Engineer: The target is the TipAS antibiotic-recognition domain-containing protein from Paenibacillaceae, possibly just one domain of it.

Target sequence: MREQNEHLKQAYDFDLLESVQIDSEAMNEMASQAAVFMSEMGRALKAGVKHTDEHVFDAIRSHLAFLNQQGHSLSAADFALQTRFFLEDDFHLRMLEGQQTGLAYYLAAAADAYASS

Starting antibody Fv, numbered sequentially along each chain: VH: EVQLVESGGGLMRPGGSLKLSCAASGFTSINPIMSWVRQTPEKRLEWVAYIDQPLGMAYYADTEKGRFTISRDNAKNTLYLQLSSLKIEDTAMYYCVRLDFPPRLKFYWGQGTSVTVSS VL: DIKMTQSPSSMYASLGERVTFTCKASQDIDGEVSWFQQRPGKSPKTLIYRASNLEDGVPSRFSGSGSGQDYSLTISSLEYEDMGVYFCLQLYSYSLTFGGGTKLELK

Backbone model:
């Protein structure tokens, strides 16, 4: 309709406009996919997977592709800076440490290694 | 120079829907939390929902019980709040609030957009 | 959720007086409190972040203090422009919550 010529751009927002029927699950799914990434990193840490492991790099690559598909413009170097910020900001550090002890540091080390590869 | 401008408020009957918008400009930080905060007629402030972009998380206060959806269009630098199944207690001034973290925690408040729900 | 309690809901003071607002958290929040002023008809404005840090452009007559569960905002010498409502907010948990506010009125 109304949003056809903007459908791809606004599939997200237009579905919200149409949705009196679009539920909060679509929005929660965006947030959930990012939270899944953080959970995957926490599990890798807990399992003793090295921060330079191919599977860790694959997870970072997929995460950045997802964010960029959603309209972000986040390079690997930008992501490394962002993860370094998580170590410096008590709010974000507390959230990540609550998920898994050492997660903020593991993530920063992995992001730095990924940006250097 | 930095600005947050809300729009989309109005007068609605219970059960109605509105979509609020917040246009942001002039910001350079990459670590924002973008939020909707409402102020009731009794002047109480409530954090309704936010997106923490660095972590890719969205949070919703329990009080809305899944009736509200926060979203962002990064190309337009615009934050949205879809209000659905409106109730009289949703009557409030709705503020767009940005939390930036460089160099320290900093709050930016818009001017607000008014939502009135009455029978 | 962490409950932030501000009481009383209103207080009266004269120009030049020292005024203290209090905010109590339902648990230890490790100084993760911000204070806001809302003048009549305006959006809230940040005064203090992280318990005691003065926001840029805020007059030095404002100060914040406290630890654990108990936090205070002080105006050392009340000016006419300080009338309004004062709110605290905790950022300790991801479930951000405001206090109920305290309205400051001129005697």
């Amino acid at each position: 309709m109304r949003e056809q010529n903007e459908h791809l751009k606004q599939a997200y927002d237009f579905d919200l406009l149409e949705s009196v029927q679009i539920d909060s699950e679509a929005m929660n799914e965006m947030a959930s996919q990012a939270a899944v990434f953080m959970s995957e990193m926490g599990r890798a840490l807990k399992a003793g997977v090295k921060h330079t492991d191919e599977h860790v790099f694959d997870a970072i690559r997929s995460h950045l592709a997802f964010l960029n598909q959603q309209g972000h413009s986040l390079s690997a170097a930008d992501f490394a800076l962002q993860t370094r910020f998580f170590l410096e900001d008590d709010f974000h550090l507390r959230m990540l440490e609550g998920q898994q002890t050492g997660l903020a540091y593991y993530l920063a080390a992995a992001a730095d290694a990924y940006a250097s590869s | 120079e930095v600005q947050l401008v809300e729009s989309g408020g109005g007068l609605m009957r219970p059960g109605g829907s509105l979509k609020l918008s917040c246009a942001a400009s002039g910001f350079t930080s990459i670590n924002p939390i973008m939020s909707w905060v409402r102020q009731t007629p009794e002047k109480r402030l409530e954090w309704v929902a936010y997106i923490d972009q660095p972590l890719g998380m969205a949070y919703y206060a329990d009080t809305e019980k899944g009736r509200f959806t926060i979203s962002r269009d990064n190309a337009k630098n615009t934050l949205y709040l879809q209000l659905s199944s409106l109730k009289i207690e949703d009557t409030a001034m709705y503020y767009c609030v940005r939390l930036d973290f460089p160099p320290r925690l900093k709050f930016y408040w818009g001017q607000g957009t008014s939502v009135t729900v009455s029978s | 959720d962490i409950k932030m309690t501000q009481s009383p809901s209103s207080m009266y003071a004269s120009l030049g007086e020292r005024v203290t607002f209090t905010c109590k958290a339902s648990q230890d929040i490790d100084g993760e409190v911000s204070w806001f002023q809302q003048r009549p008809g305006k959006s809230p404005k940040t005064l203090i972040y992280r318990a005691s840090n003065l926001e840029d452009g805020v007059p030095s007559r404002f100060s914040g203090s406290g630890s654990g569960q108990d936090y205070s905002l002080t105006i050392s010498s009340l000016e006419y422009e300080d009338m309004g409502v004062y709110f605290c907010l905790q950022l300790y948990s991801y479930s951000l919550t405001f206090g109920g506010g305290t309205k400051l009125e001129l005697k």

Analyst: All structures and binding outcomes here are computed predictions rather than measurements.

Engineer: What happens with light Leu91Glu + Tyr92Leu + Tyr94Pro, all in CDR-L3?

Analyst: The combination is predicted to weaken binding, so the starting design remains the reference. Light Tyr92 originally rests against target Arg94, while light Leu91 grazes target Phe91 and Arg94, and light Tyr94 grazes target Phe91 and Met95. The variant cannot be placed reliably, so its contacts are unknown. Removing aromatic rings and constraining the loop with proline could both contribute.

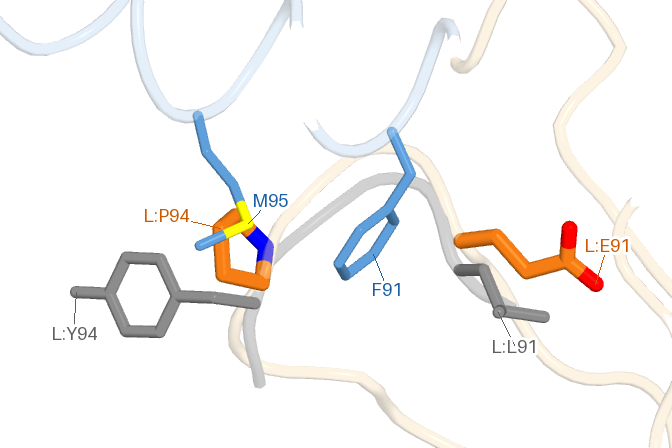
Light Tyr94Pro and Leu91Glu near target Phe91 and Met95, with old side chains gray, new ones orange and target residues blue. Throughout, dashed lines are the polar contacts of just the one model drawn; some don't hold up in repeat predictions, and the text doesn't count them.

Engineer: And heavy Asn31Val + Gly56Arg, in CDR-H1 and CDR-H2?

Analyst: This is a poorer predicted binder, and the reference stands. Heavy Asn31 lies against target Phe85, and heavy Gly56 only brushes target Met30, Ala31 and Ala34. No dependable arrangement emerges for the variant. A long, charged arginine may suit that nonpolar patch badly, though the valine could also be responsible.

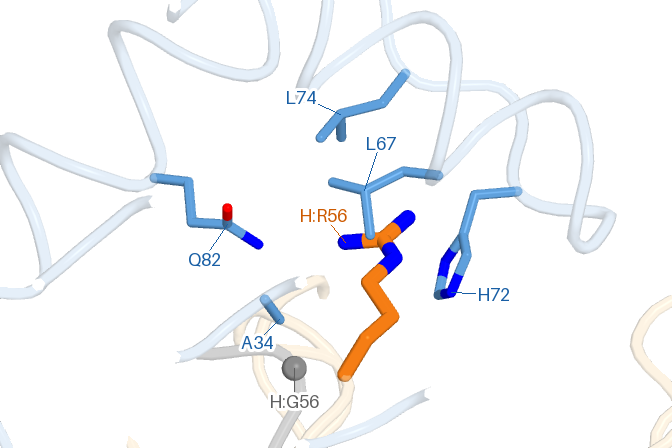
Heavy Gly56Arg, laid onto the earlier design's pose, with target Ala34, Leu67, His72, Leu74 and Gln82.

Engineer: What about heavy Pro54Ala + light Tyr94Glu, in CDR-H2 and CDR-L3?

Analyst: That pair is predicted to strengthen binding and becomes the reference. Heavy Pro54 touches target Gln82 and Phe86, and the alanine keeps only Phe86. Light Glu94 settles against target Met95, which the tyrosine hardly reaches. The antibody moves somewhat, perhaps because losing proline frees the backbone, but neither change can be credited alone.

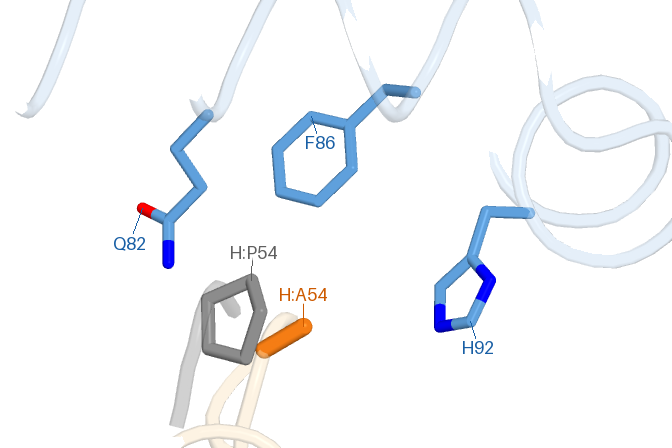
Heavy Pro54Ala with target Gln82, Phe86 and His92.

Engineer: How does heavy Asn31Asp + heavy Ile33Tyr + light Arg50Lys fare, spanning CDR-H1 and CDR-L2?

Analyst: It is expected to be a much weaker binder, and none of it is kept. In the reference, heavy Asn31 hydrogen-bonds to target Gln82, heavy Ile33 sits against target Phe91, and light Arg50 forms a salt bridge with target Asp89. The variant has no trustworthy placement. Aspartate lacks asparagine's side-chain hydrogen-bond donor, tyrosine adds bulk, and lysine lacks arginine's broad charged group, so there are several possible causes.

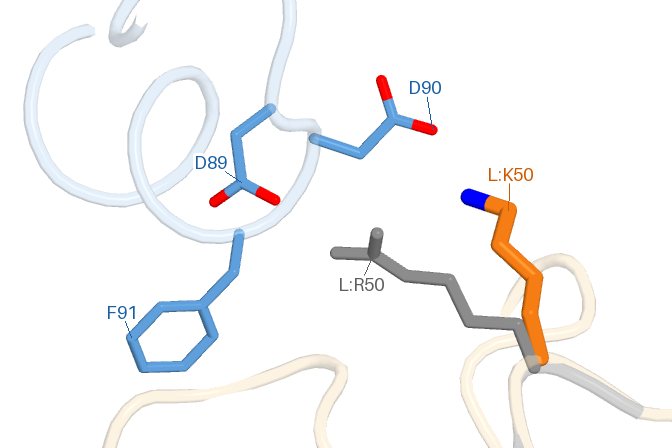
Light Arg50Lys, laid onto the earlier design's pose, with target Asp89, Asp90 and Phe91.

Engineer: What do heavy Gly56Leu + Ala58Ile do in CDR-H2?

Analyst: They give a better predicted binder, which is now the reference. Where glycine offers almost nothing, heavy Leu56 reaches target Ala34 and Leu67. Heavy Ile58 meets target Met27 and Ala31, whereas the alanine has no consistent partner. The binder repositions, and heavy Tyr59 leaves target Met95. Covering nonpolar helical surface probably outweighs that loss, which would also fit the poorer showing of the variant with arginine at heavy 56.

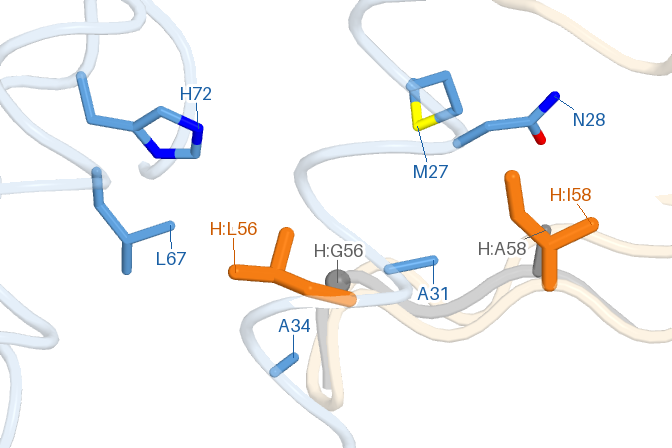
Heavy Gly56Leu and Ala58Ile with target Met27, Ala31, Ala34 and Leu67, the old binder laid onto the new pose.

Engineer: And heavy Asn31Tyr alone, in CDR-H1?

Analyst: Binding is predicted to strengthen, and the tyrosine joins the reference. The asparagine at this stage leans on target Phe85, while the tyrosine covers both Phe85 and Gln82. Its broad ring plausibly spans more of that helix face. With only one change in this round, the gain belongs to this position.

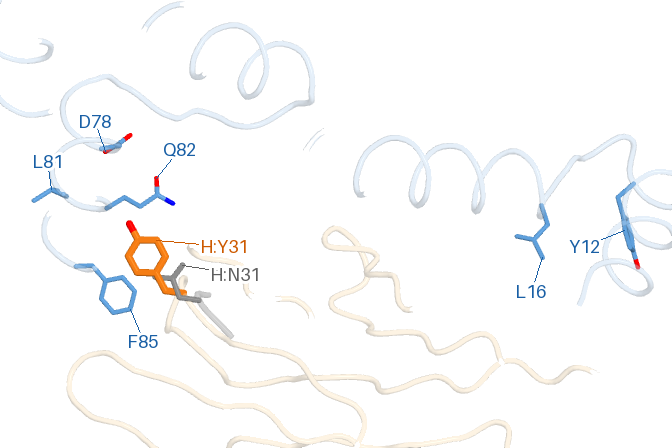
Heavy Asn31Tyr with target residues including Asp78, Leu81, Gln82 and Phe85.

Engineer: What comes of heavy Pro102Ala + light Glu32Asp + light Glu94Tyr, in CDR-H3, CDR-L1 and CDR-L3?

Analyst: The set is expected to bind more weakly and is dropped. Locally, much survives. Heavy 102 still touches target Phe85, and light 94 still touches target Met95. Light Asp32 keeps the salt bridge to target Arg94, though the shorter chain no longer lies along it.

However, the antibody shifts. Heavy Asp52 loses its packing with target His92, heavy Leu56 leaves target Ala34, and the salt bridge from light Arg50 to target Asp89 breaks. Those indirect losses may explain the result.

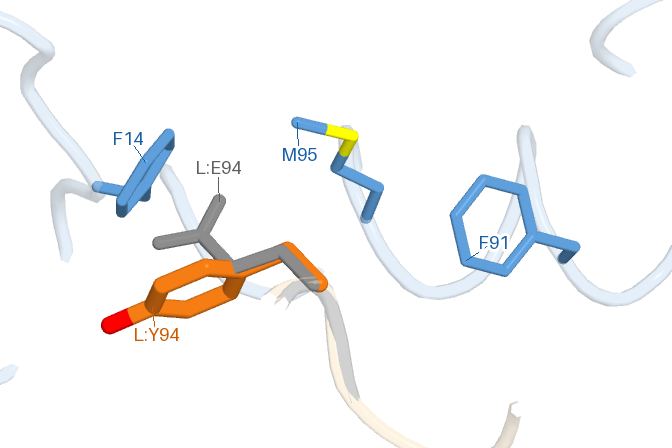
Light Glu94Tyr with target Phe14, Phe91 and Met95, the old binder laid onto the new pose.

Engineer: How about heavy Ile33Met + light Glu32Ala, in CDR-H1 and CDR-L1?

Analyst: Predicted binding is essentially unchanged, so the reference stays. Methionine keeps the isoleucine's contact with target Phe91. Light Ala32 gives up the glutamate's salt bridge and packing with target Arg94, but also removes a negative charge near target Asp90, and these effects may offset each other.

As the binder adjusts, heavy Tyr31 trades target Phe85 for contact and a hydrogen bond with Asp78. Heavy Gln53 reaches target Leu74, and heavy Asp52 lets go of target His92.

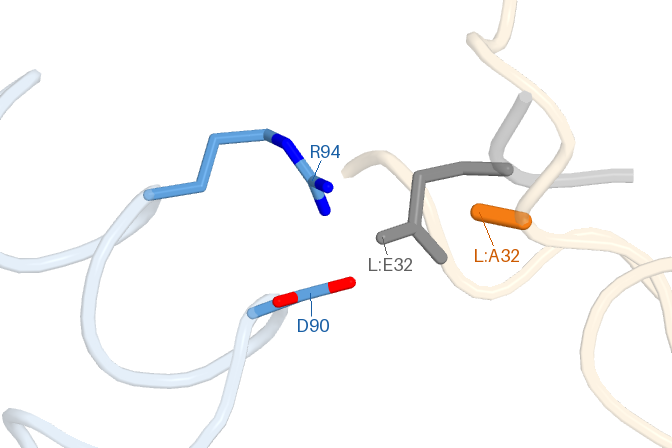
Light Glu32Ala with target Asp90 and Arg94.

Engineer: What does light Leu91Arg do in CDR-L3?

Analyst: It is predicted to weaken binding and is not carried forward. The leucine touches target Phe91, and its backbone hydrogen-bonds to target Arg94. Arginine keeps Phe91 and gains a salt bridge to target Asp89, but loses that backbone bond.

The interface rearranges too. Heavy Ile33 moves from target Phe91 to Phe85 and His92, while heavy Tyr50 picks up Phe91. Heavy Tyr31 loses target Phe85, and heavy Asp52 loses its hydrogen bond to target His92. The new charge pair apparently fails to repay the disruption.

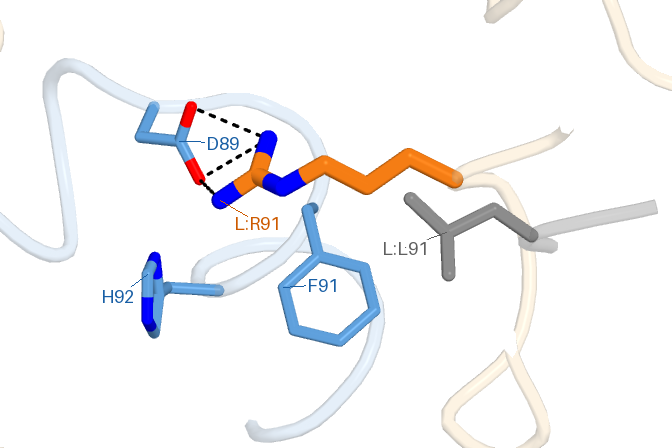
Light Leu91Arg with target Asp89, Phe91 and His92.

Engineer: And heavy Tyr31Leu, back in CDR-H1?

Analyst: That is a far poorer predicted binder, so tyrosine stays. Leucine still meets target Phe85, but exchanges Gln82 for Tyr12 as the binder moves. Hydrophobicity alone seems insufficient here. The tyrosine's flat ring and polar tip probably suit this mixed aromatic and amide surface better.

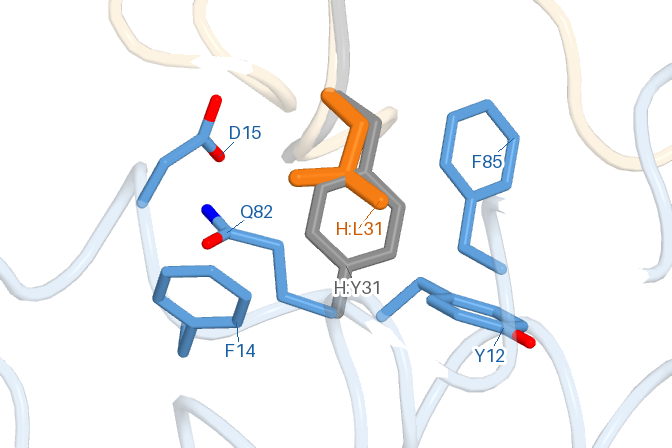
Heavy Tyr31Leu with target Tyr12, Gln82 and Phe85, the old binder laid onto the new pose.

Engineer: What about heavy Ile33His + heavy Pro102Gln + light Arg50Phe, across CDR-H1, CDR-H3 and CDR-L2?

Analyst: Together they are predicted to weaken binding sharply, and the reference holds. The antibody adopts a different orientation. Heavy 33 switches from target Phe91 to His92, and heavy 102 leaves target Phe85 to hydrogen-bond with the backbone of Glu88. Light Phe50 finds no lasting partner to replace the salt bridge with target Asp89. Polar groups replace nonpolar ones at aromatic contacts, and a useful charge disappears, so the cost may be shared.

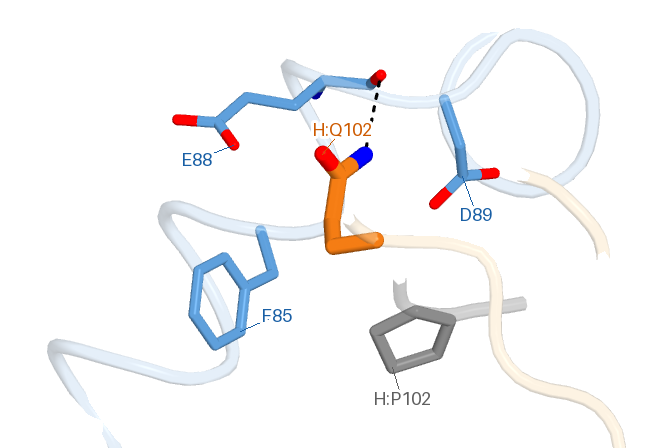
Heavy Pro102Gln with target Phe85, Glu88 and Asp89.

Engineer: How does light Arg50His fare by itself in CDR-L2?

Analyst: It is expected to be a weaker binder, so arginine remains. Histidine loses the salt bridge to target Asp89 and makes no regular contact, and light Leu91 also comes away from target Phe91. Being shorter and mostly neutral, histidine seems ill suited to this acidic spot. The earlier lysine and phenylalanine variants fit a preference for arginine, but only this round isolates the position.

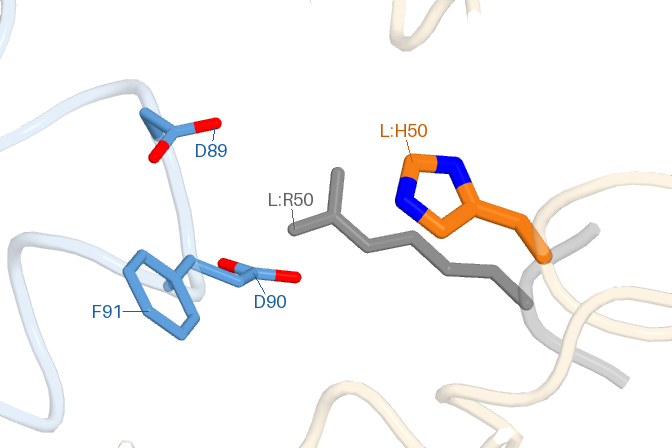
Light Arg50His with target Asp89, Asp90 and Phe91.

Engineer: What happens with heavy Pro32Ala + heavy Pro102Ala + light Glu32Ala, in CDR-H1, CDR-H3 and CDR-L1?

Analyst: This is a better predicted binder and takes over as the reference. Heavy 32 has no persistent target contact in either form. Heavy Ala102 only skims target Phe85, where the proline sits snugly. Light Ala32 loses the salt bridge and nearly all contact with target Arg94.

In the adjusted complex, light Arg50 pairs with target Asp90 and heavy Ala54 gains target Phe86. Heavy Asp52 loses packing with target His92, and light Leu91 with target Phe91. Removing the glutamate may make Asp90 easier to approach, and losing prolines may let the loops settle. Yet light Glu32Ala and heavy Pro102Ala each appear in earlier sets that bring no gain, so the credit stays with the combination.

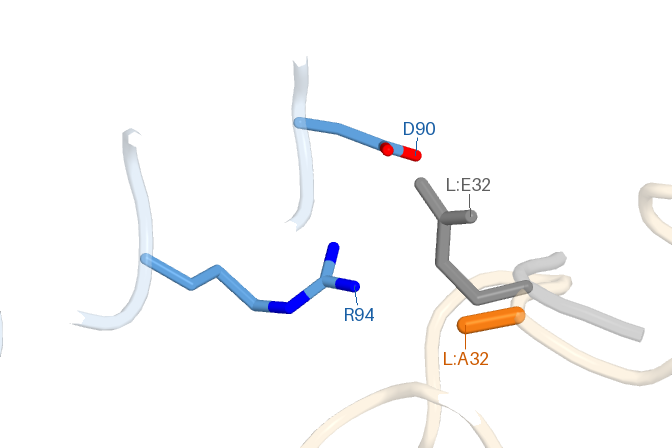
Light Glu32Ala with target Asp90 and Arg94.

Engineer: And heavy Met34Glu + Gln53Leu + Met57Ser, the first in CDR-H1 and the others in CDR-H2?

Analyst: These are predicted to strengthen binding, and all enter the reference. Heavy 34 and 53 have no stable target contact before or after, and heavy Ser57 loses the methionine's faint touch on target Met95. A shift brings heavy framework Asp73 near target Asp23, a normally unfavorable meeting of like charges. The contacts do not explain this gain.

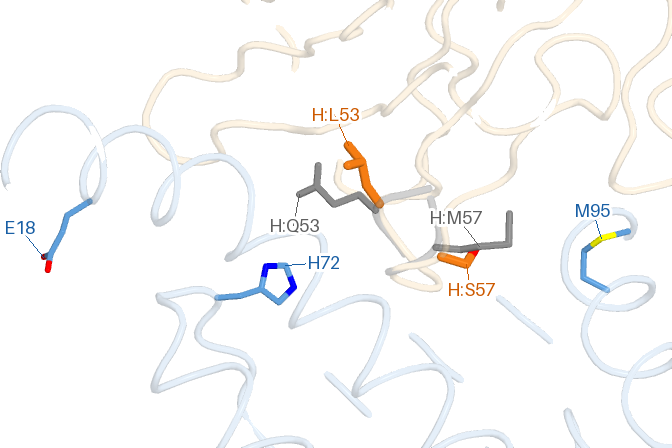
Heavy Gln53Leu and Met57Ser with target Glu18, His72 and Met95.

Engineer: What about heavy Ile33Met + light Leu96Lys, in CDR-H1 and CDR-L3?

Analyst: The pair is expected to be a much weaker binder and is left out. Both positions touch target Phe91 before and after. Elsewhere, heavy Phe101 loses target Phe91, heavy Leu55 loses target Leu96, and heavy Ala54 slides from target Phe86 to Phe85, although heavy Asp52 regains packing with target His92. Since the methionine appears earlier in a neutral pair, I suspect the lysine's charge beside an aromatic ring, but this round does not separate them.

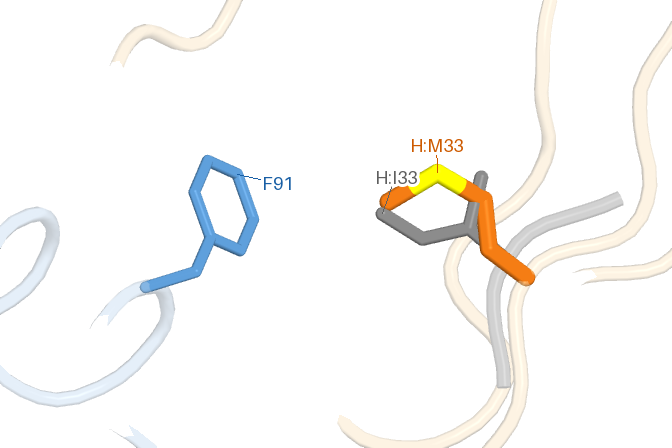
Heavy Ile33Met with target Phe91.

Engineer: Which design comes out best overall?

Analyst: The reference established by heavy Met34Glu + Gln53Leu + Met57Ser. It also carries heavy Asn31Tyr + Pro32Ala + Pro54Ala + Gly56Leu + Ala58Ile + Pro102Ala and light Glu32Ala + Tyr94Glu. It is a far better predicted binder than the start, with a confidently modelled interface.

Final sequence: VH: EVQLVESGGGLMRPGGSLKLSCAASGFTSIYAIESWVRQTPEKRLEWVAYIDLALLSIYYADTEKGRFTISRDNAKNTLYLQLSSLKIEDTAMYYCVRLDFAPRLKFYWGQGTSVTVSS VL: DIKMTQSPSSMYASLGERVTFTCKASQDIDGAVSWFQQRPGKSPKTLIYRASNLEDGVPSRFSGSGSGQDYSLTISSLEYEDMGVYFCLQLYSESLTFGGGTKLELK

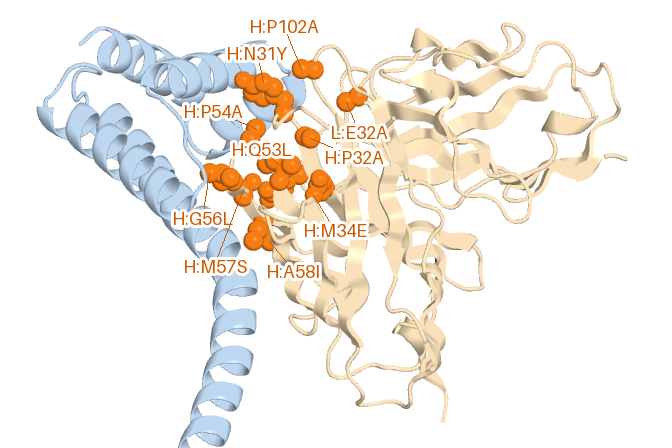
The whole final complex, with the target pale blue, the binder pale orange and side chains that differ from the start as orange spheres.

Engineer: So what does this target want from a binder?

Analyst: The predictions favor nonpolar cover for its aromatic helical surface. Heavy Phe101 spans target Phe85, Asp89, Phe91 and His92, while heavy Ile33 and light Leu96 also meet Phe91. Heavy Leu55 covers target Phe86, His92 and Leu96, and tyrosine at heavy 31 bridges target Gln82 and Phe85. Branched aliphatic side chains at heavy 56 and 58 extend that cover, finally reaching target Leu67, His72 and Ala31.

Among polar contacts, they favor arginine at light 50 facing target Asp89 or Asp90, with heavy Asp52 hydrogen-bonded to target His92. The backbones of light 91 and 92 bond to target Arg94, and the backbone of small heavy Ala54 bonds to target Gln82.

They disfavor leucine at heavy 31, replacing light Arg50, and probably charged side chains at heavy 56 and light 91 or 96. A new salt bridge is worth little in these models if it dislodges the surrounding contacts.